Reshaping a nanobody against a DUF2288 domain-containing protein

Our target is a DUF2288 domain-containing protein from Gammaproteobacteria: MTIDNDDTLSIHDKINRETARIPWAELATHFAAGHLITVSSELDLIDVAQALAKDNTAHFQAWIGSGQVMSTSDSQAIEWQADNKELWAVVIKPWILVQPVK

Our starting binder is this nanobody: QVQLQESGGGLVQAGGSLRLSCAASGTLYSNDVMGWYRQAPGKEREFVAAIDVEGVAVYADSVKGRFTISRDNAKNTVYLQMNSLKPEDTAVYYCAVTRVNIRLVTGKYYWGQGTQVTVSS

Backbone model:
Amino acid sequence: MTIDNDDTLSIHDKINRETARIPWAELATHFAAGHLITVSSELDLIDVAQALAKDNTAHFQAWIGSGQVMSTSDSQAIEWQADNKELWAVVIKPWILVQPVK
Amino acid sequence: QVQLQESGGGLVQAGGSLRLSCAASGTLYSNDVMGWYRQAPGKEREFVAAIDVEGVAVYADSVKGRFTISRDNAKNTVYLQMNSLKPEDTAVYYCAVTRVNIRLVTGKYYWGQGTQVTVSS
Repeated sequence: MTIDNDDTLSIHDKINRETARIPWAELATHFAAGHLITVSSELDLIDVAQALAKDNTAHFQAWIGSGQVMSTSDSQAIEWQADNKELWAVVIKPWILVQPVK
Repeated sequence: QVQLQESGGGLVQAGGSLRLSCAASGTLYSNDVMGWYRQAPGKEREFVAAIDVEGVAVYADSVKGRFTISRDNAKNTVYLQMNSLKPEDTAVYYCAVTRVNIRLVTGKYYWGQGTQVTVSS
């Protein structure tokens, strides 16, 4: 992720501009490296990315504990690989946060 | 090991209220998140609400504004106050403790046995 320090855009808006729609095939290597995080469809992917970029530990612990945010599982990867699932993706190094396209 | 016991389920008319309780036995750590999940017949288990040791709570959209989660750290007990109940809330409700590893973005789940909530019209 690249965040421009620009007066006219919030951090949220900058992250939103950097979000991409990517098929699983392009993410599989990052999954194998352990860098993929799945974000529940009930959450705004950009809000989660912003919290991670700002090191907001309090919400992140609650989200992980609820299961709404978690390292992408092997079973999820198998499911997405089968259909070459398209995912919304945003990079907050070293992580890639993903959310399935509905 | 963490063992969980739910209570407070039952039959209630639509619009009514119930309060679920879940007592944890064993050692709880500051990175343990307590929560409620539910499973209706023929459906996958779904998240309802969760709360960390500091009282930060998160809710599923379907229950926001109607359900309130709270936690008594001295008793290692979590509560779910369920108001304005709908037939769609009918499910087995499971208490869980999730031991979070924030660095790995993972959680280990310890599950209760569940308590039935039935909401009739």

The site centres on the target's helix from T57 to S66, continues through G67 to S71, and takes in I37, E42 and W95. Numbering runs sequentially along each chain, not by an antibody scheme. The structures and binding outcomes here are predictions, with no measurements behind them.

Each mutant is made from the best design so far, which we call the reference, and is compared with it. Changes are always in the binder.

1. V33->I + Y109->F is predicted to weaken binding. In CDR1, I33 touches target Q61 and G65 just as valine does. In CDR3, F109 lacks the hydroxyl that hydrogen-bonds to the backbone of target G67, and binder S30 also loses its bond to target Q61. Those losses may be the cost, but we cannot separate the two changes.

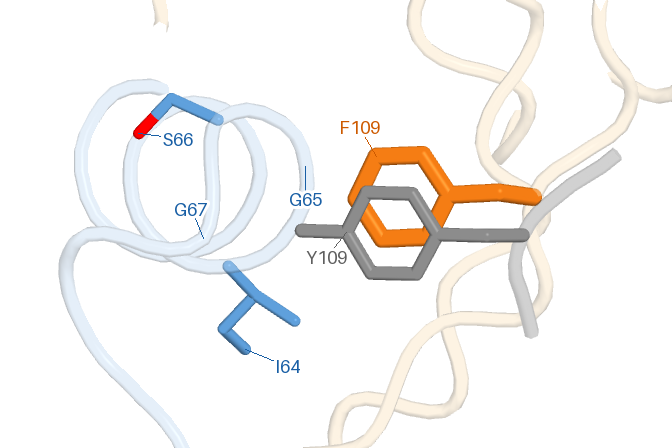
Y109->F beside target I64, G65, S66 and G67, with the old side chain gray, the new one orange and target residues blue. Throughout, dashed lines are the polar contacts of just the one model drawn; the text counts only contacts that most of the models share.

2. S30->D leaves predicted binding about the same, so we keep serine. This CDR1 position bonds to target Q61 through a backbone interaction, which survives the swap of side chain.

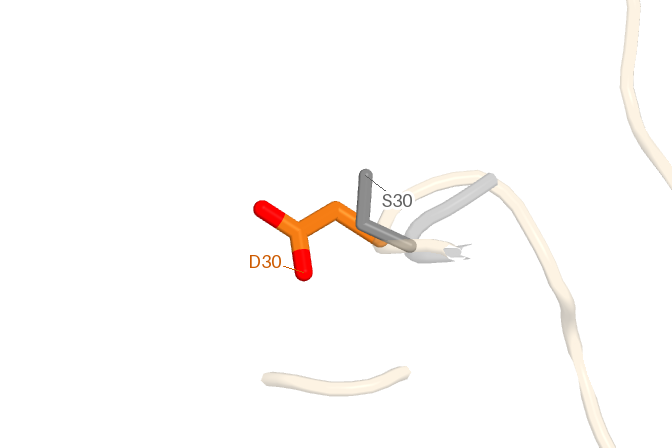
S30->D, with no target residue near enough to draw.

3. D52->L + V58->P + T98->L is a far poorer predicted binder. In the reference, CDR2's D52 grazes target A58 and Q61, V58 rests on target A62 and W63, and CDR3's T98 bonds to the backbone of target G65. The mutant cannot be placed reliably. Proline might distort the binder's backbone, but that is a guess.

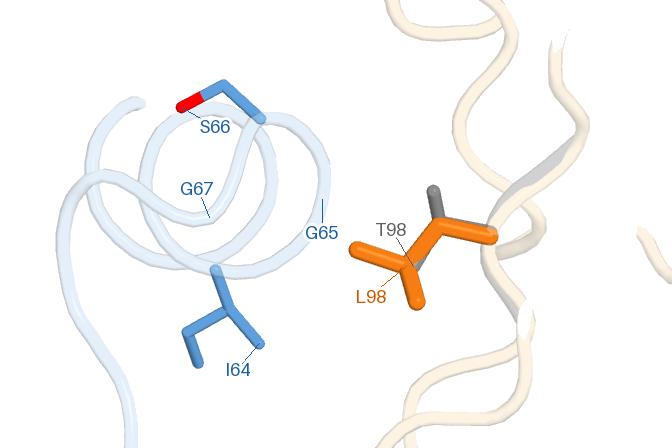
T98->L laid onto the reference pose, near target I64, G65, S66 and G67.

4. With D52->Y + V100->H + L104->Y, we expect a much weaker binder. In the reference CDR3, V100 lies against target Q61 and I64, and L104 makes a backbone hydrogen bond to target S71. The new rings may be hard to accommodate, though we have no dependable complex in which to check.

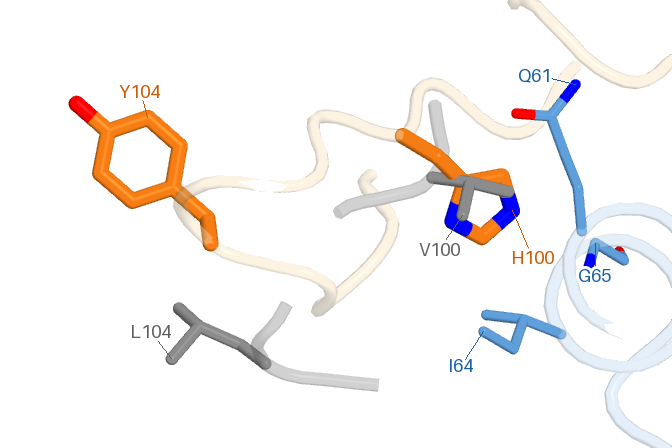
V100->H + L104->Y laid onto the reference pose, with target Q61, I64 and G65.

5. D52->L + V100->M + V105->T is predicted to weaken binding greatly, and its position on the target is uncertain. Look at V105 in the reference: this CDR3 residue nestles among target I37, I64, V69, M70 and W95. Threonine has a similar shape but would bring a hydroxyl into that greasy patch, one plausible penalty.

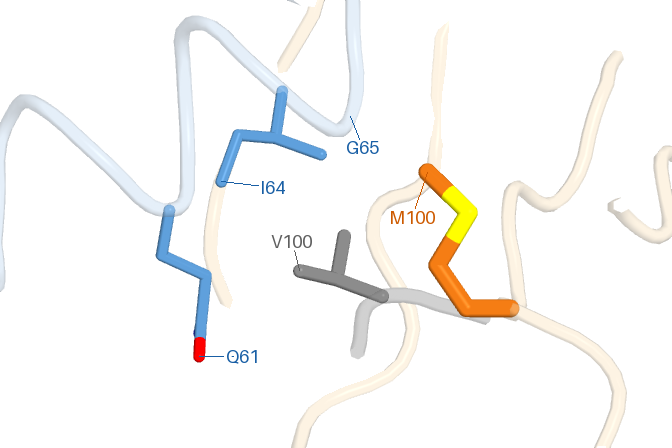
V100->M overlaid on the reference pose, beside target Q61, I64 and G65.

6. T98->E alone gives a poorer predicted binder. Threonine touches target G65 and bonds to its backbone. With glutamate the nanobody docks differently, and E98 bonds to target S73, S75 and the backbone of D74, close to that aspartate's like charge. The original spot probably cannot house a long, charged side chain.

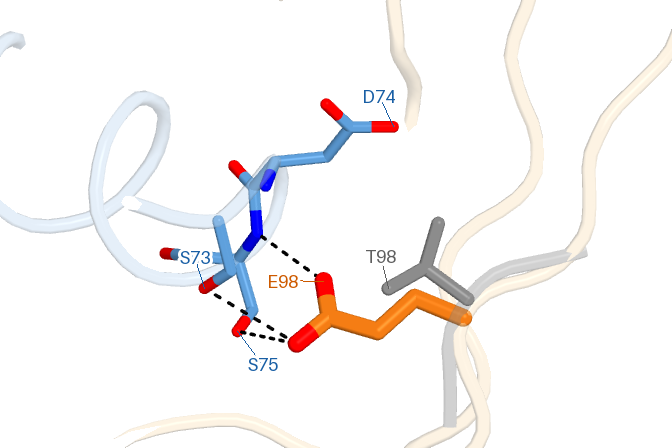
T98->E near target S73, D74 and S75, with the old binder laid onto the new pose.

7. L104->R is predicted to strengthen binding, and this mutant becomes the reference. The backbone bond to target S71 is there with either residue, and the contact gained is elsewhere, between framework D61 and target E42. Arginine may suit an exposed position better than leucine, but the contacts do not really explain the gain.

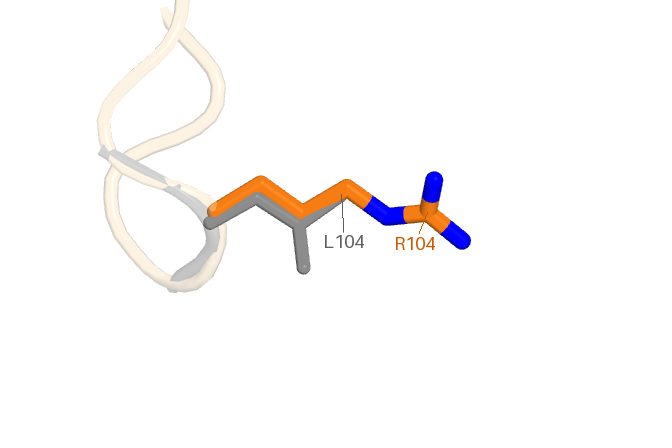
L104->R, with no target residue within drawing range.

8. R103->S + V105->A is expected to be a far weaker binder. Position 103 only brushes target W95, before and after. A105 keeps its backbone pairing with target S71 and its contact with I37, but no longer reaches I64, V69, M70 or W95. Binder R104 also loses its bond to target S71. Underfilling the hydrophobic patch is the likeliest cause, although losing R103 may matter too.

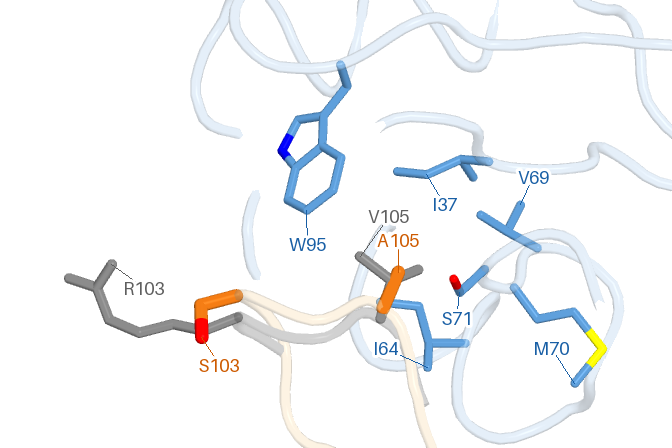
R103->S + V105->A with target I37, I64, V69, M70, S71 and W95.

9. S30->L + V58->I + T106->Y makes a much poorer predicted binder. In the reference, S30 bonds to target Q61, V58 sits on target A62 and W63, and CDR3's T106 skims target I64 and S71. Every replacement is larger, but without a trustworthy pose we cannot say whether crowding is responsible.

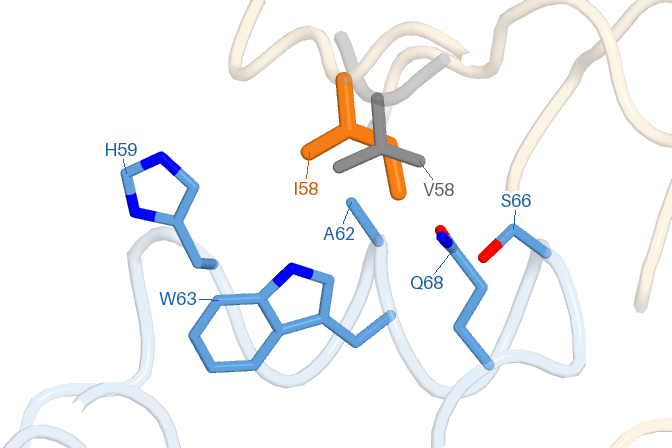
V58->I beside target H59, A62, W63, S66 and Q68.

10. D52->E + T98->L is predicted to weaken binding. E52 settles against target A58, which aspartate hardly reaches. L98 touches target I64 and G65 but gives up threonine's hydrogen bond, while binder V100 loses target Q61. Leucine's bulk may be nudging CDR3 out of place.

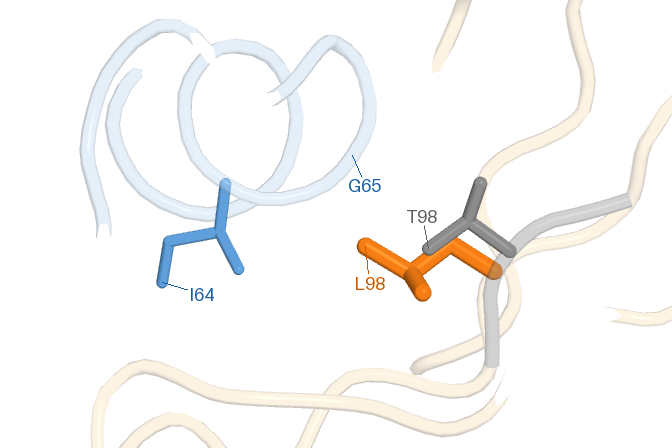
T98->L next to target I64 and G65.

11. D52->I + V53->N + G107->A is a better predicted binder, and we carry all three changes forward. Where aspartate makes marginal contact, I52 lies across target A58, Q61 and A62. Position 53 still has no steady partner, and 107 still only grazes target I64. Binder N31 gains a backbone bond to target Q61, while binder V56, V100 and V105 lose target A58, Q61 and V69, respectively. Covering the helix's alanines with a nonpolar side chain is an appealing explanation, though it is not tested alone.

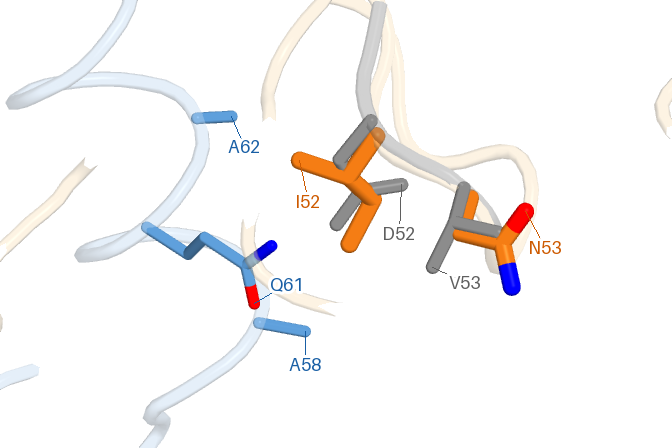
D52->I + V53->N with target A58, Q61 and A62.

12. For V33->H + A50->S, the prediction is much weaker binding. H33 keeps target Q61 but trades G65 for A62. In CDR2, S50 loses alanine's contact with target S66 and scarcely meets A62. The bonds from binder N31 to target Q61 and from binder T98 to target G65 disappear, although binder I102 gains target F60. Small nonpolar residues seem to seat the helix better here.

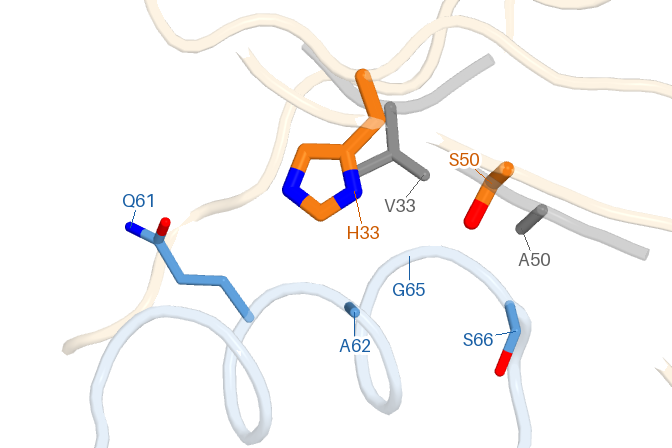
V33->H + A50->S beside target Q61, A62, G65 and S66.

13. V100->M + I102->M + T106->Y is expected to be a much weaker binder. The reference puts V100 on target I64 and I102 on target T57, whereas the mutant has no reliable placement. Flexible methionines might hold CDR3's shape less well than branched residues, but the tyrosine could equally be responsible.

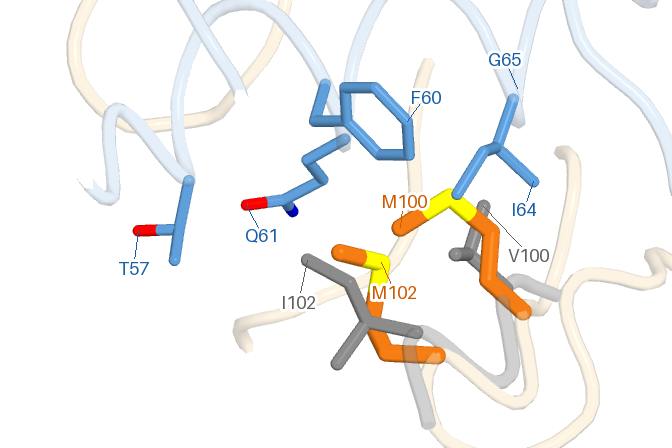
V100->M + I102->M with target T57, F60, Q61, I64 and G65.

14. A50->L + V100->A + R104->L is predicted to weaken binding sharply, and no convincing complex emerges. It enlarges the residue facing target S66, trims the one on target I64, and undoes the earlier favorable change near target S71. Any of these could contribute.

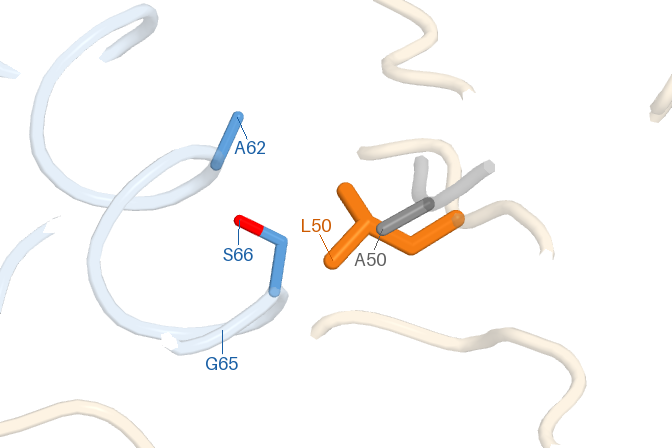
A50->L near target A62, G65 and S66.

15. R103->V + A107->Y is a far poorer predicted binder. Position 103 remains at the fringe of target W95, and Y107 actually makes fuller contact with target I64 than alanine does. The contacts leave this result unexplained.

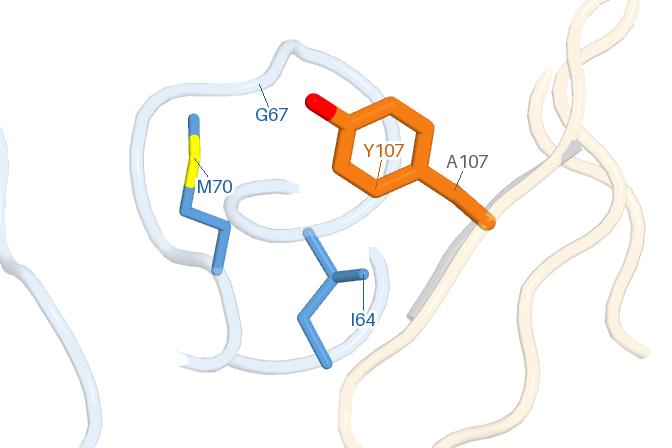
A107->Y beside target I64, G67 and M70.

16. T98->A + I102->F is expected to be a stronger binder and takes over as the reference. A98 stays against target G65 without threonine's hydrogen bond, and binder Y109 now bonds to that backbone. F102 keeps isoleucine's contact with target T57 and extends over Q61 and I64. In CDR1, a backbone bond to target Q61 passes from N31 to D32. The ring's broader coverage may help, as may a smaller residue at 98; we see only their joint effect.

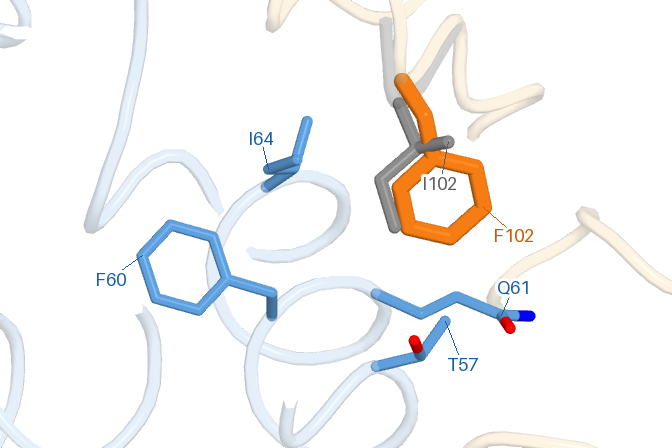
I102->F with target T57, F60, Q61 and I64.

17. V56->Y makes little difference to predicted binding, so valine stays. In CDR2, valine already touches target H59. Tyrosine adds a hydrogen bond to it and reaches target A62, and binder F102 gains target F60, but binder V58 loses target W63. The gains and the loss may cancel.

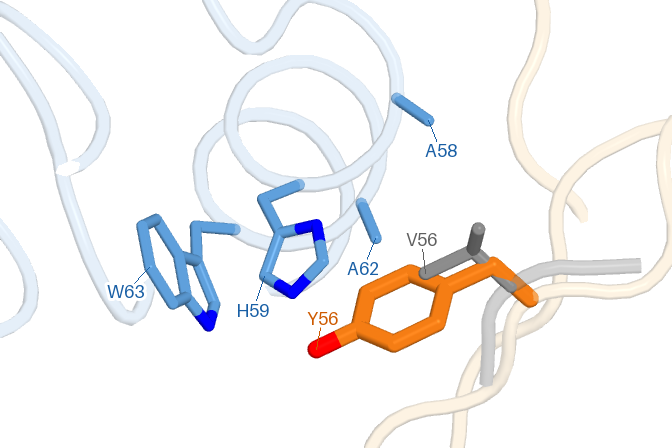
V56->Y beside target A58, H59, A62 and W63.

18. A50->Q yields a poorer predicted binder. Alanine simply rests on target S66, while glutamine touches G65 and S66 and bonds to their backbone. However, framework Y37 loses its own bond to target S66, and binder V33 loses target G65, even as F102 gains target F60. Glutamine appears to make its contacts at its neighbors' expense.

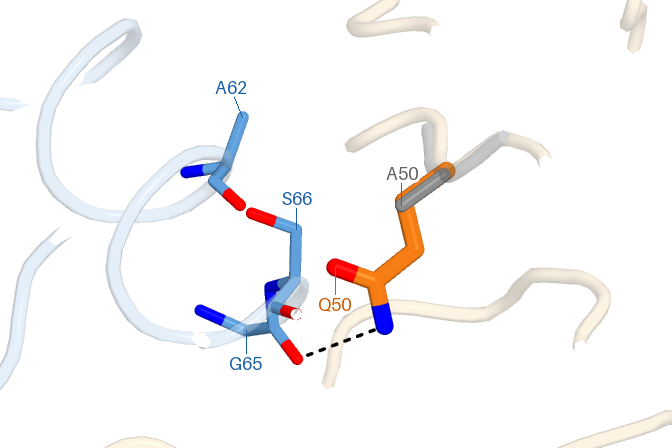
A50->Q against target A62, G65 and S66.

19. I52->F + V56->A + F102->R is predicted to weaken binding severely. F52 meets the same target residues as isoleucine, and position 56 shifts from target H59 to A58. R102 retains target Q61 but loses T57 and I64, and the backbone bonds from binder S30 and D32 to target Q61 vanish. Replacing a well-seated ring with a charge is a reasonable suspect, though not an isolated one.

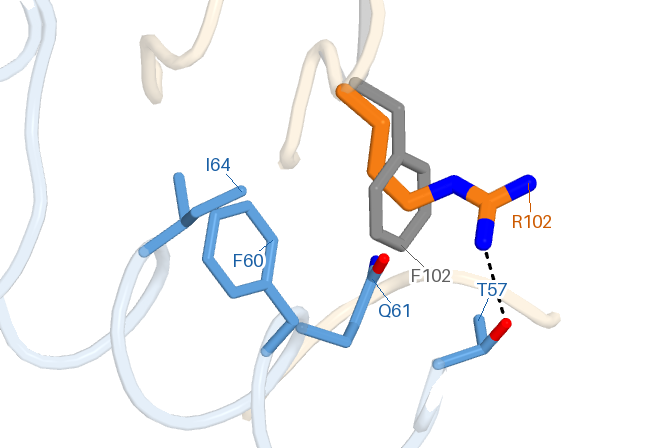
F102->R near target T57, F60, Q61 and I64.

Our best design is therefore mutant 16, a far better predicted binder than the start. It carries D52->I + V53->N + T98->A + I102->F + L104->R + G107->A.

Here is its sequence: QVQLQESGGGLVQAGGSLRLSCAASGTLYSNDVMGWYRQAPGKEREFVAAIINEGVAVYADSVKGRFTISRDNAKNTVYLQMNSLKPEDTAVYYCAVARVNFRRVTAKYYWGQGTQVTVSS

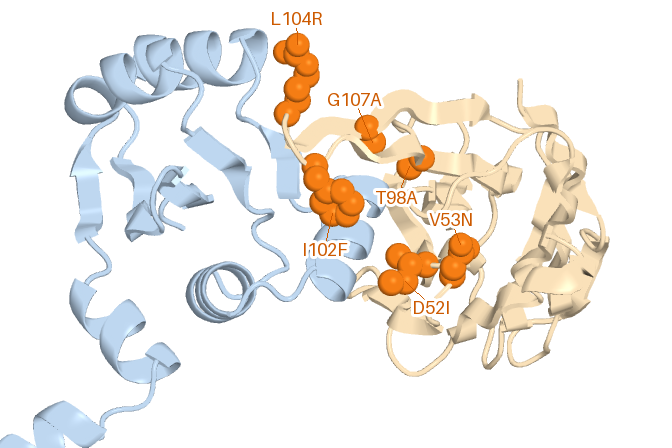
The whole final complex, with the target pale blue, the binder pale orange and side chains that differ from the start as orange spheres.

So what does this target want? In the confidently modelled final complex, its helix is covered by nonpolar side chains and edged with hydrogen bonds. The predictions favor binder I52 over target A58, Q61 and A62, and aromatic F102 over target T57, Q61 and I64, though each arrives alongside other changes. Compact V33, V58 and V100, with framework F47, complete the surface. Binder V105 fills the patch formed by target I37, I64, M70 and W95, and next door arginine is favored over leucine at 104.

Opposite target G65 and S66, the predictions favor small residues, alanine at binder 50 and 98, with Y37 and Y109 bonding to the target's backbone. Binder S30 and D32 add backbone bonds to target Q61. The predictions argue against long side chains at 50 or 98 and, less directly, against a smaller or polar residue at 105 or replacing V100 or R103. An added contact is no guarantee of better predicted binding, especially when it displaces a neighbor's.